# Refining a nanobody against PhnA

The nanobody covers a mostly helical surface of the PhnA protein from Gammaproteobacteria, where charged side chains mingle with hydrophobic ones and loops border the helices. Every structure and binding effect here is a computational prediction rather than a laboratory measurement.

Target sequence: MSKAREKHAERLEALSLLGKDLTRRSRAHCELCDAHGIKLAPYEVKPAQEAPDIEHTVFACEFCIGQLLKPKTFSTDHWRCLNTSVWSEIAPVQIVAVRVLKHLAVNVEWAADLYDQLYIAPEIAQRIDQGEM

Starting nanobody: QVQLVESGGGLVQAGGSLRLSCAASGLTIIFHTMGWFRQAPGKEREFVAAISISGKTQYADSVKGRFTISRDNSKNTQYLQMNSLKPEDTAVYYCAATNGPRVRLSEDYAYWGQGTQVTVSS

Residues are numbered sequentially along each chain, not by an antibody scheme. All substitutions are in the binder, and each variant is compared with the running best, initially the starting nanobody.

## Variant 1: N99R

Q: Can N99R, in CDR3, be regarded as beneficial for engagement of the target?

A: Yes, it is predicted to be beneficial. N99 hydrogen-bonds with target K102, Y115, A125 and D129. Arginine trades those bonds for a salt bridge to D129 and lies along A125, Q126 and D129. Charge pairing and packing together may outweigh the loss. R99 is carried forward.

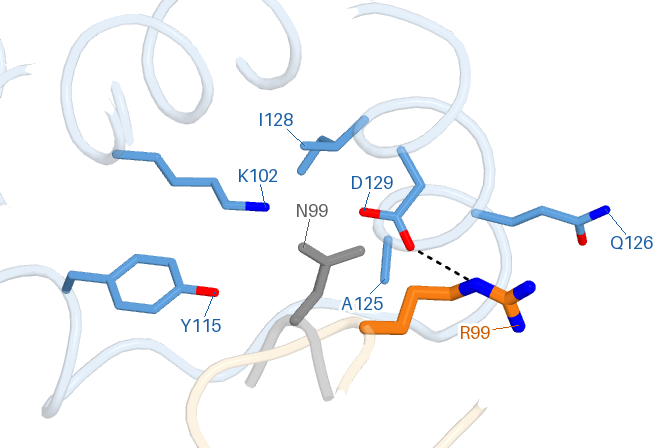
N99R near target K102, Y115, A125, Q126 and D129, with the old side chain gray, the new one orange and target residues blue. Only one of the repeated predictions is pictured each time, with dashes for its possible hydrogen bonds; the text goes by what most predictions agree on, which may be fewer bonds.

## Variant 2: I53L and P101L

Q: Relative to the running best, would I53L with P101L be expected to raise or lower binding?

A: Lower it sharply, most likely. In CDR2, I53 nestles against target K102, A105, V106 and Y115, while P101 in CDR3 rests on Y115, D116 and L118. The variant cannot be placed reliably on the target. Both leucines are hydrophobic, so shape may matter, but neither can be singled out.

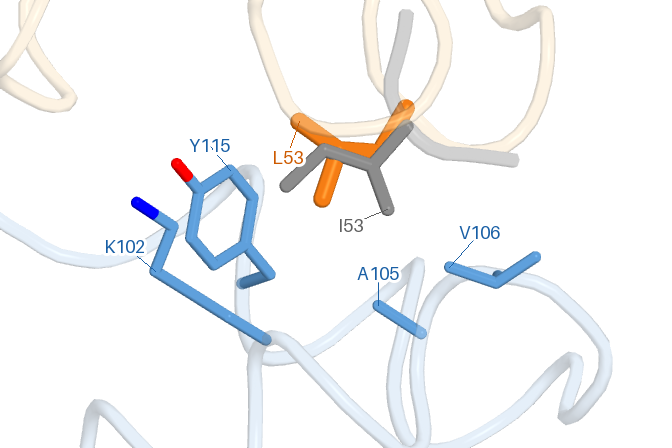
I53L beside target K102, A105, V106 and Y115.

## Variant 3: G100D

Q: What is the net effect on binding when the running best takes on G100D?

A: A large predicted loss. G100 in CDR3 only grazes target Y115, and with aspartate no credible complex emerges. A negative charge may be unwelcome on a surface that already carries D116 and D129.

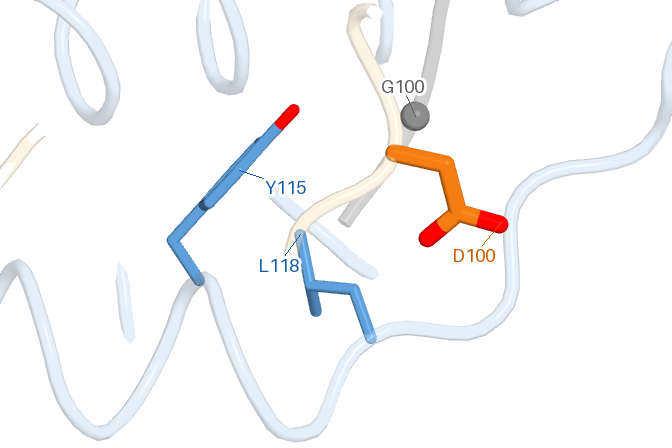
G100D overlaid on the earlier pose, near target Y115 and L118.

## Variant 4: I30Y and R99Y

Q: How does predicted affinity change with I30Y and R99Y?

A: It falls. Position 30 in CDR1 just brushes target V106 with either side chain. Y99 contacts target Y115, I120, A125 and D129, but offers D129 a hydrogen bond in place of the salt bridge.

The binder also shifts. Its F31, H32 and S54 gain hydrogen bonds, while T28 loses target E132 and F31 loses its bond to K102 and its contact with H103. The new contacts apparently fail to compensate, though the two substitutions are not separated here.

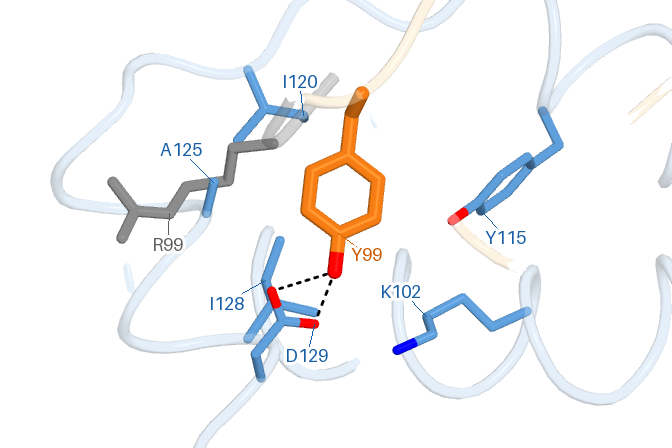
R99Y, with the old binder overlaid on the new pose, near target Y115, I120, A125 and D129.

## Variant 5: T28I

Q: Can T28I, in CDR1, be regarded as beneficial for engaging the target?

A: No, it is predicted to be detrimental. T28 hydrogen-bonds to target E132. Isoleucine has no hydroxyl and hardly meets that residue, and binder F31 loses contact with it too. E132 seems to favor a polar partner.

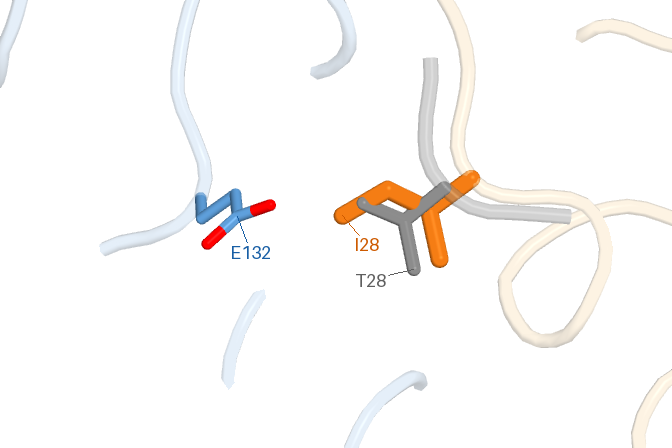
T28I beside target E132.

## Variant 6: P101F

Q: Would P101F be expected to raise or lower binding?

A: Lower it greatly, most likely. Compact proline fits against target Y115, D116 and L118, whereas phenylalanine leaves the binder without a dependable placement. The aromatic ring is probably too bulky.

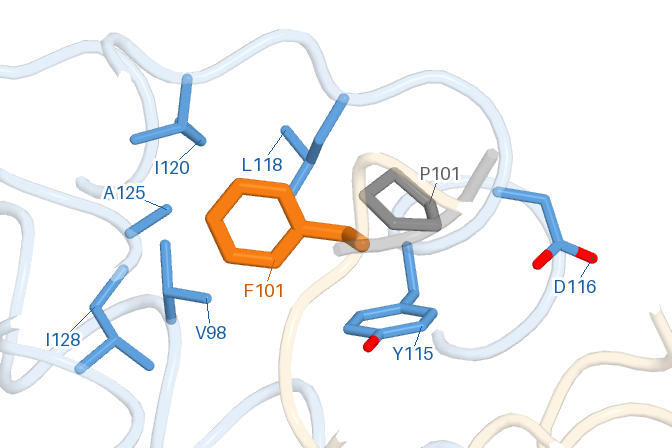
P101F among target Y115, D116, L118 and I120.

## Variant 7: T28V and S54Y

Q: What is the net effect on binding of T28V with S54Y?

A: A heavy predicted loss, with no trustworthy model of the complex. Valine removes the hydroxyl that bonds to target E132. Tyrosine may crowd target A105, V106 and A112, which S54 in CDR2 only skims. Either could contribute.

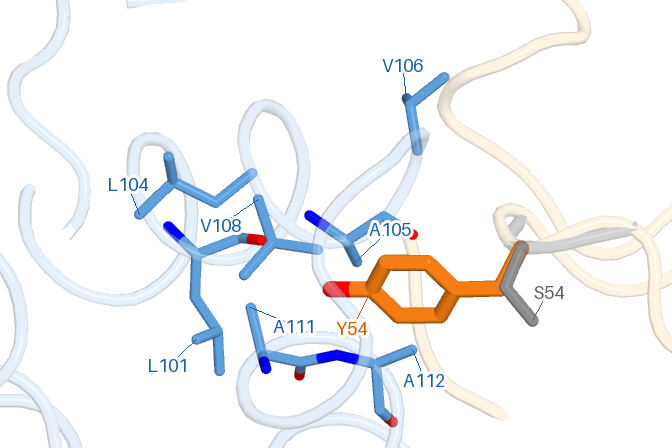
S54Y overlaid on the earlier pose, near target A105, V106 and A112.

## Variant 8: F31L

Q: What happens to predicted affinity with F31L, in CDR1?

A: It holds about steady. Leucine keeps the backbone hydrogen bond to target K102 and the contacts with H103 and E132. It gives up V106, which binder I30 now covers. An aromatic ring appears dispensable, but with no clear gain, F31 stays.

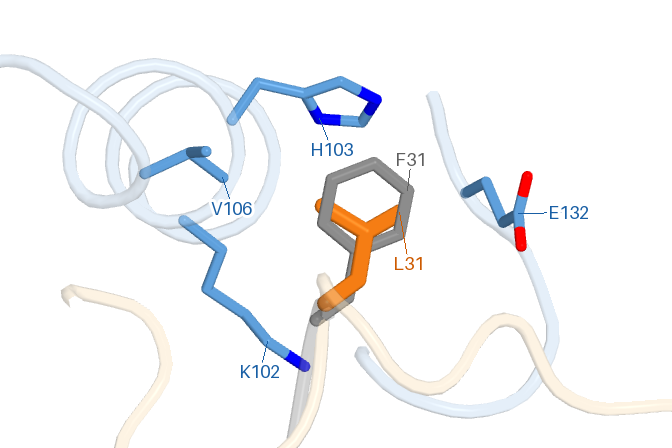
F31L beside target K102, H103, V106 and E132.

## Variant 9: S52R

Q: Can S52R, in CDR2, be considered beneficial for target engagement?

A: Yes, the prediction is favorable. S52 makes no lasting contact with the target. The longer, positively charged arginine reaches target D116 and forms a salt bridge, plausibly adding an anchor without sacrificing another. R52 joins R99 in the running best.

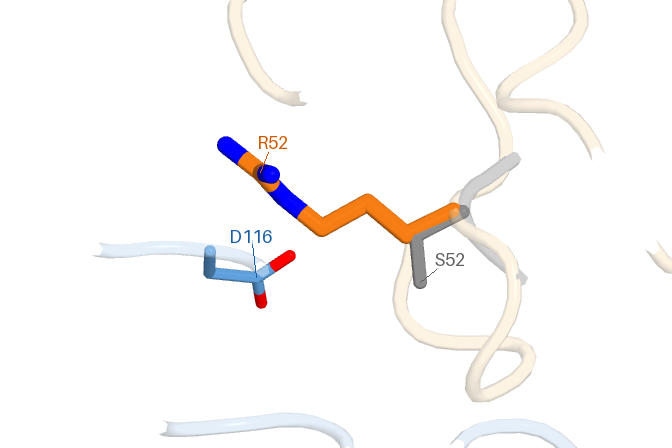
S52R beside target D116.

## Variant 10: R52S and R99Y

Q: Relative to the running best, would R52S with R99Y be expected to raise or lower binding?

A: Lower it substantially, most likely. The salt bridges to target D116 and D129 both disappear. Y99 hydrogen-bonds to D129 and touches Y115, I120, A125 and I128, but the binder shifts as in variant 4, losing CDR1 bonds to target E132 and K102. New hydrogen bonds from binder H32 and S54 seem insufficient repayment.

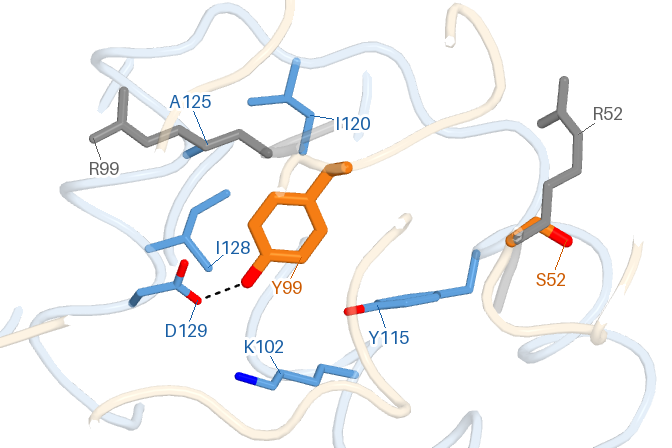
R99Y and R52S, with the old binder overlaid on the new pose and target Y115, I120, A125 and D129 drawn.

## Variant 11: I53D and P101Y

Q: What is the net effect on binding of I53D with P101Y?

A: A severe predicted loss, and no convincing complex. Aspartate brings charge to a largely hydrophobic spot around target A105, V106 and Y115. Tyrosine adds bulk where proline meets Y115, D116 and L118. Either might be enough.

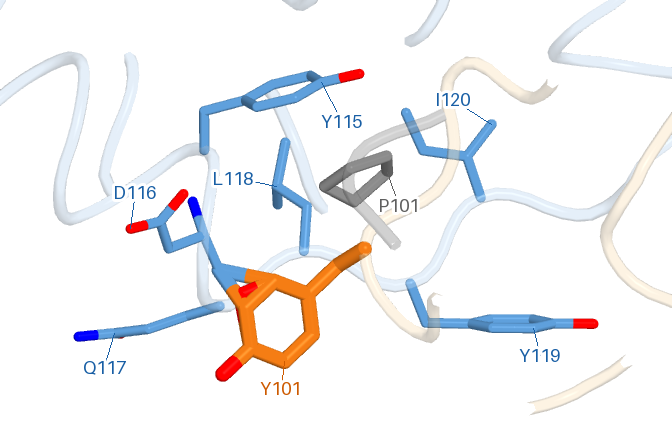
P101Y near target Y115, D116 and L118.

## Variant 12: T28K and R99G

Q: How does predicted affinity respond to T28K with R99G?

A: It holds roughly steady. K28 turns the hydrogen bond with target E132 into a salt bridge, although binder F31 loses touch with E132. G99 surrenders the salt bridge to target D129 and keeps only faint contacts. A gain may offset a loss, but neither substitution is tested alone, and neither is kept.

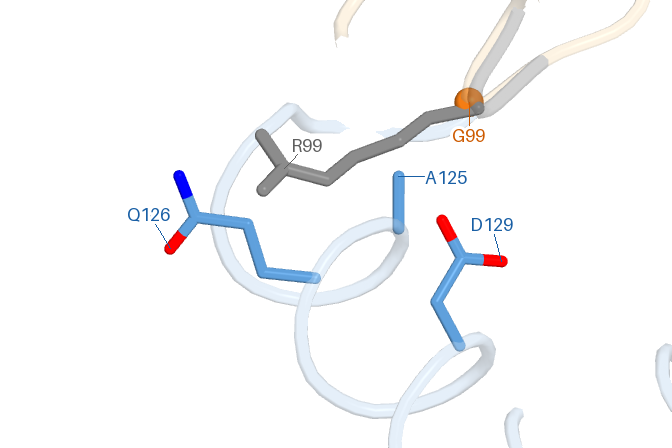
R99G near target A125, Q126 and D129.

## Variant 13: T98G and G100Q

Q: Can T98G with G100Q, both in CDR3, be regarded as beneficial for target engagement?

A: Yes, the pair is predicted to help. Position 98 gives up a marginal contact with target D129, and binder F31 no longer leans against K102. Where G100 only grazed target Y115, glutamine lies against Y119 and I120 and hydrogen-bonds to the I120 backbone. That new hold is a plausible explanation, but G98 could also help by changing the loop's flexibility. Both are carried forward.

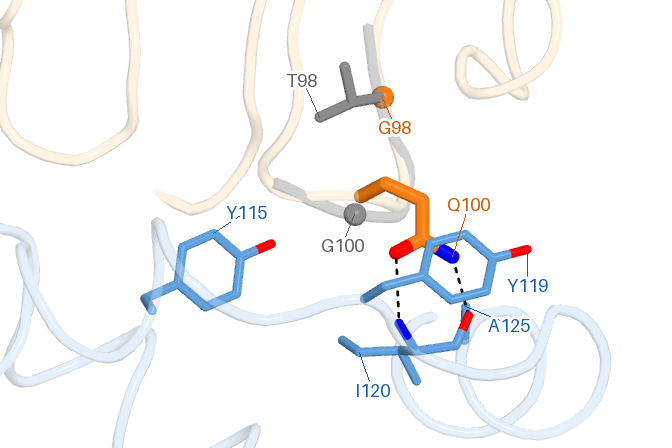
G100Q and T98G, with target Y115, Y119, I120 and A125.

## Variant 14: P101F

Q: Would P101F be expected to raise or lower binding in the current running best?

A: Lower it steeply, most likely. Replacing the proline that sits against target Y115, D116 and L118 again yields no reliable placement. The altered CDR3 seems no better able to accommodate the ring.

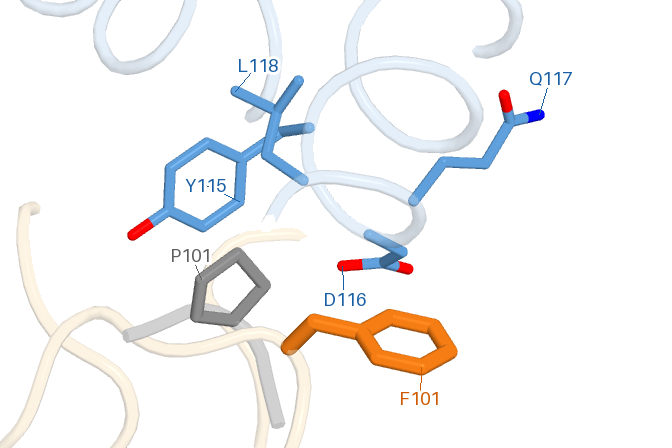
P101F overlaid on the earlier pose, near target Y115, D116 and L118.

## Variant 15: P101M and Y111E

Q: What is the net effect on binding of P101M with Y111E?

A: A large predicted loss, with the binder's position left uncertain. Methionine, though flexible, may overfill proline's space. Y111 in CDR3 hydrogen-bonds to target D129, which would tend to repel glutamate. Their separate effects are unknown.

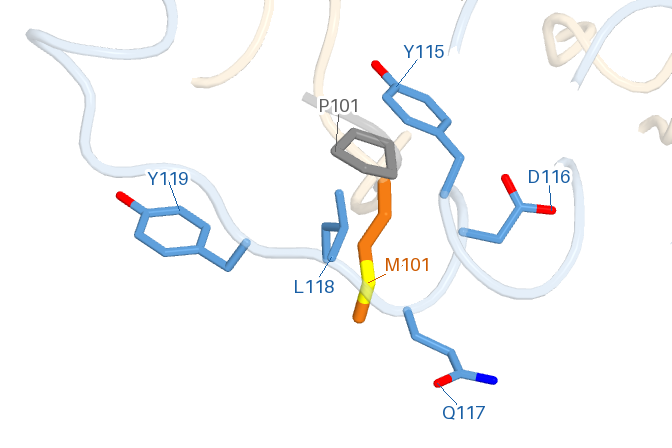
P101M overlaid on the earlier pose, near target Y115, D116 and L118.

## Variant 16: S54A and Q100E

Q: What change in predicted affinity results from S54A with Q100E?

A: It falls sharply. A54 skims target A105, V106 and A112 just as serine does. E100 loses the close fit with target Y119 and I120 and the bond to the I120 backbone, while binder Y111 gains contact with D129. Glutamate has a negative charge and lacks glutamine's hydrogen-bond donor, making it the likelier cause, though it is not tested alone.

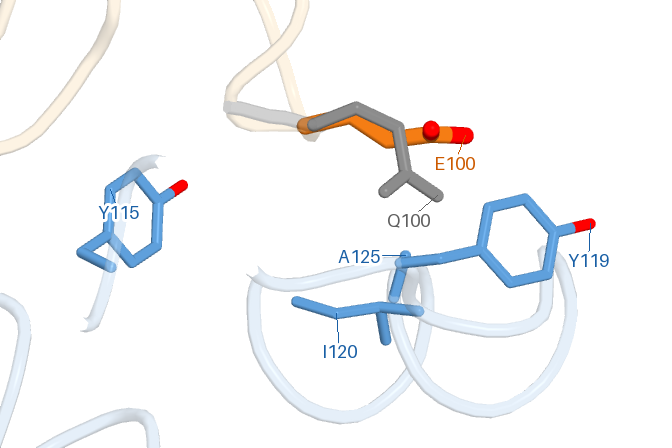
Q100E near target Y115, Y119, I120 and A125.

## Variant 17: R99Y

Q: Can R99Y on its own be regarded as beneficial for target engagement?

A: No, it is predicted to be strongly detrimental. R99 runs along target A125 and Q126 to pair with D129, while the tyrosine variant gives no believable complex. Since glycine is tolerated here alongside K28, the rigid ring may matter as well as the lost charge.

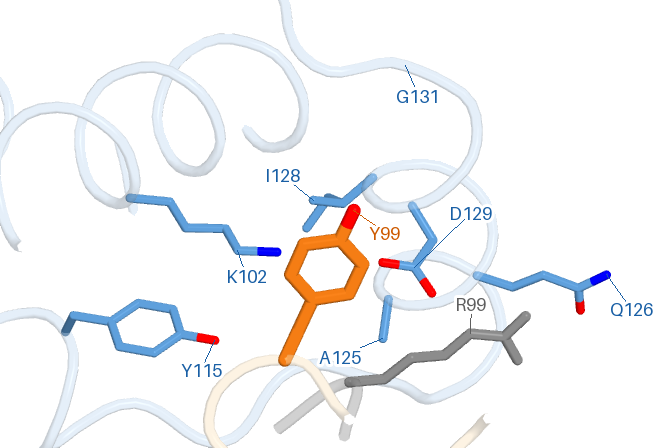
R99Y overlaid on the earlier pose, near target A125, Q126 and D129.

## Variant 18: F31Y and P101S

Q: Would F31Y with P101S be expected to raise or lower binding?

A: Neither; binding would likely stay about the same. Y31 preserves phenylalanine's contacts with target K102, H103, V106 and E132. S101 stays against target Y115 and D116 and hydrogen-bonds to the backbones of both and of L118. This suggests that small size matters more than proline itself. Neither substitution is kept.

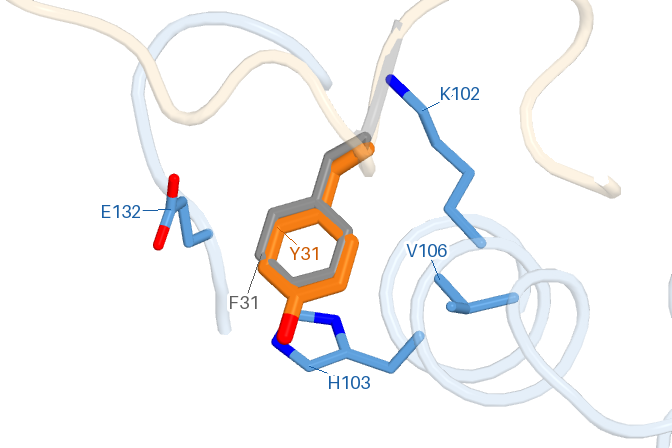
F31Y beside target K102, H103, V106 and E132.

## The resulting design

The overall best is variant 13, carrying S52R, T98G, N99R and G100Q. It is predicted to bind far better than the starting nanobody, and its interface is modelled with confidence.

Final nanobody: QVQLVESGGGLVQAGGSLRLSCAASGLTIIFHTMGWFRQAPGKEREFVAAIRISGKTQYADSVKGRFTISRDNSKNTQYLQMNSLKPEDTAVYYCAAGRQPRVRLSEDYAYWGQGTQVTVSS

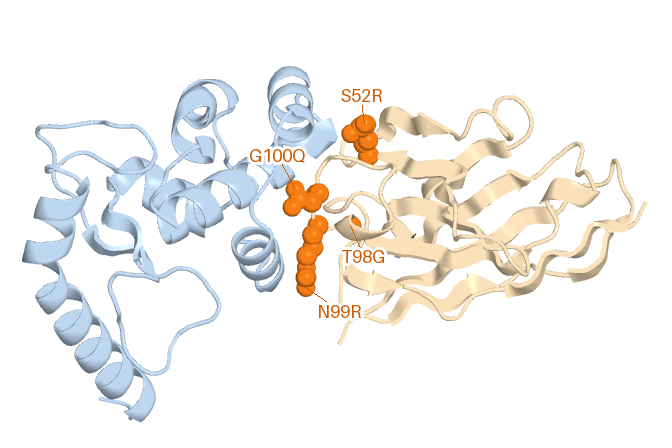
The final complex, with the target pale blue, the binder pale orange and the side chains that differ from the start as orange spheres.

## What this target wants from a binder

The predictions favor positive or hydrogen-bonding partners for the target's acidic residues. Binder R52 pairs with D116, K56 with D113 and R99 with D129, which also accepts hydrogen bonds from binder H32 and Y111. Position 28 suits a polar side chain facing target E132.

Elsewhere, the modelled interface relies on fit. Binder I53 covers the hydrophobic patch around target A105, V106 and Y115. Position 31 accepts phenylalanine, leucine or tyrosine beside target H103. Neutral Q100, adopted together with G98, reaches the target's Y119 and I120, and position 101 favors something small, proline or perhaps serine.

The predictions argue against bulk at 101, tyrosine at 99, acidic residues at 100 and hydrophobic residues at 28. Leucine or aspartate at 53, tyrosine at 54 and glutamate at 111 also warrant caution, although each appears only alongside another suspect substitution.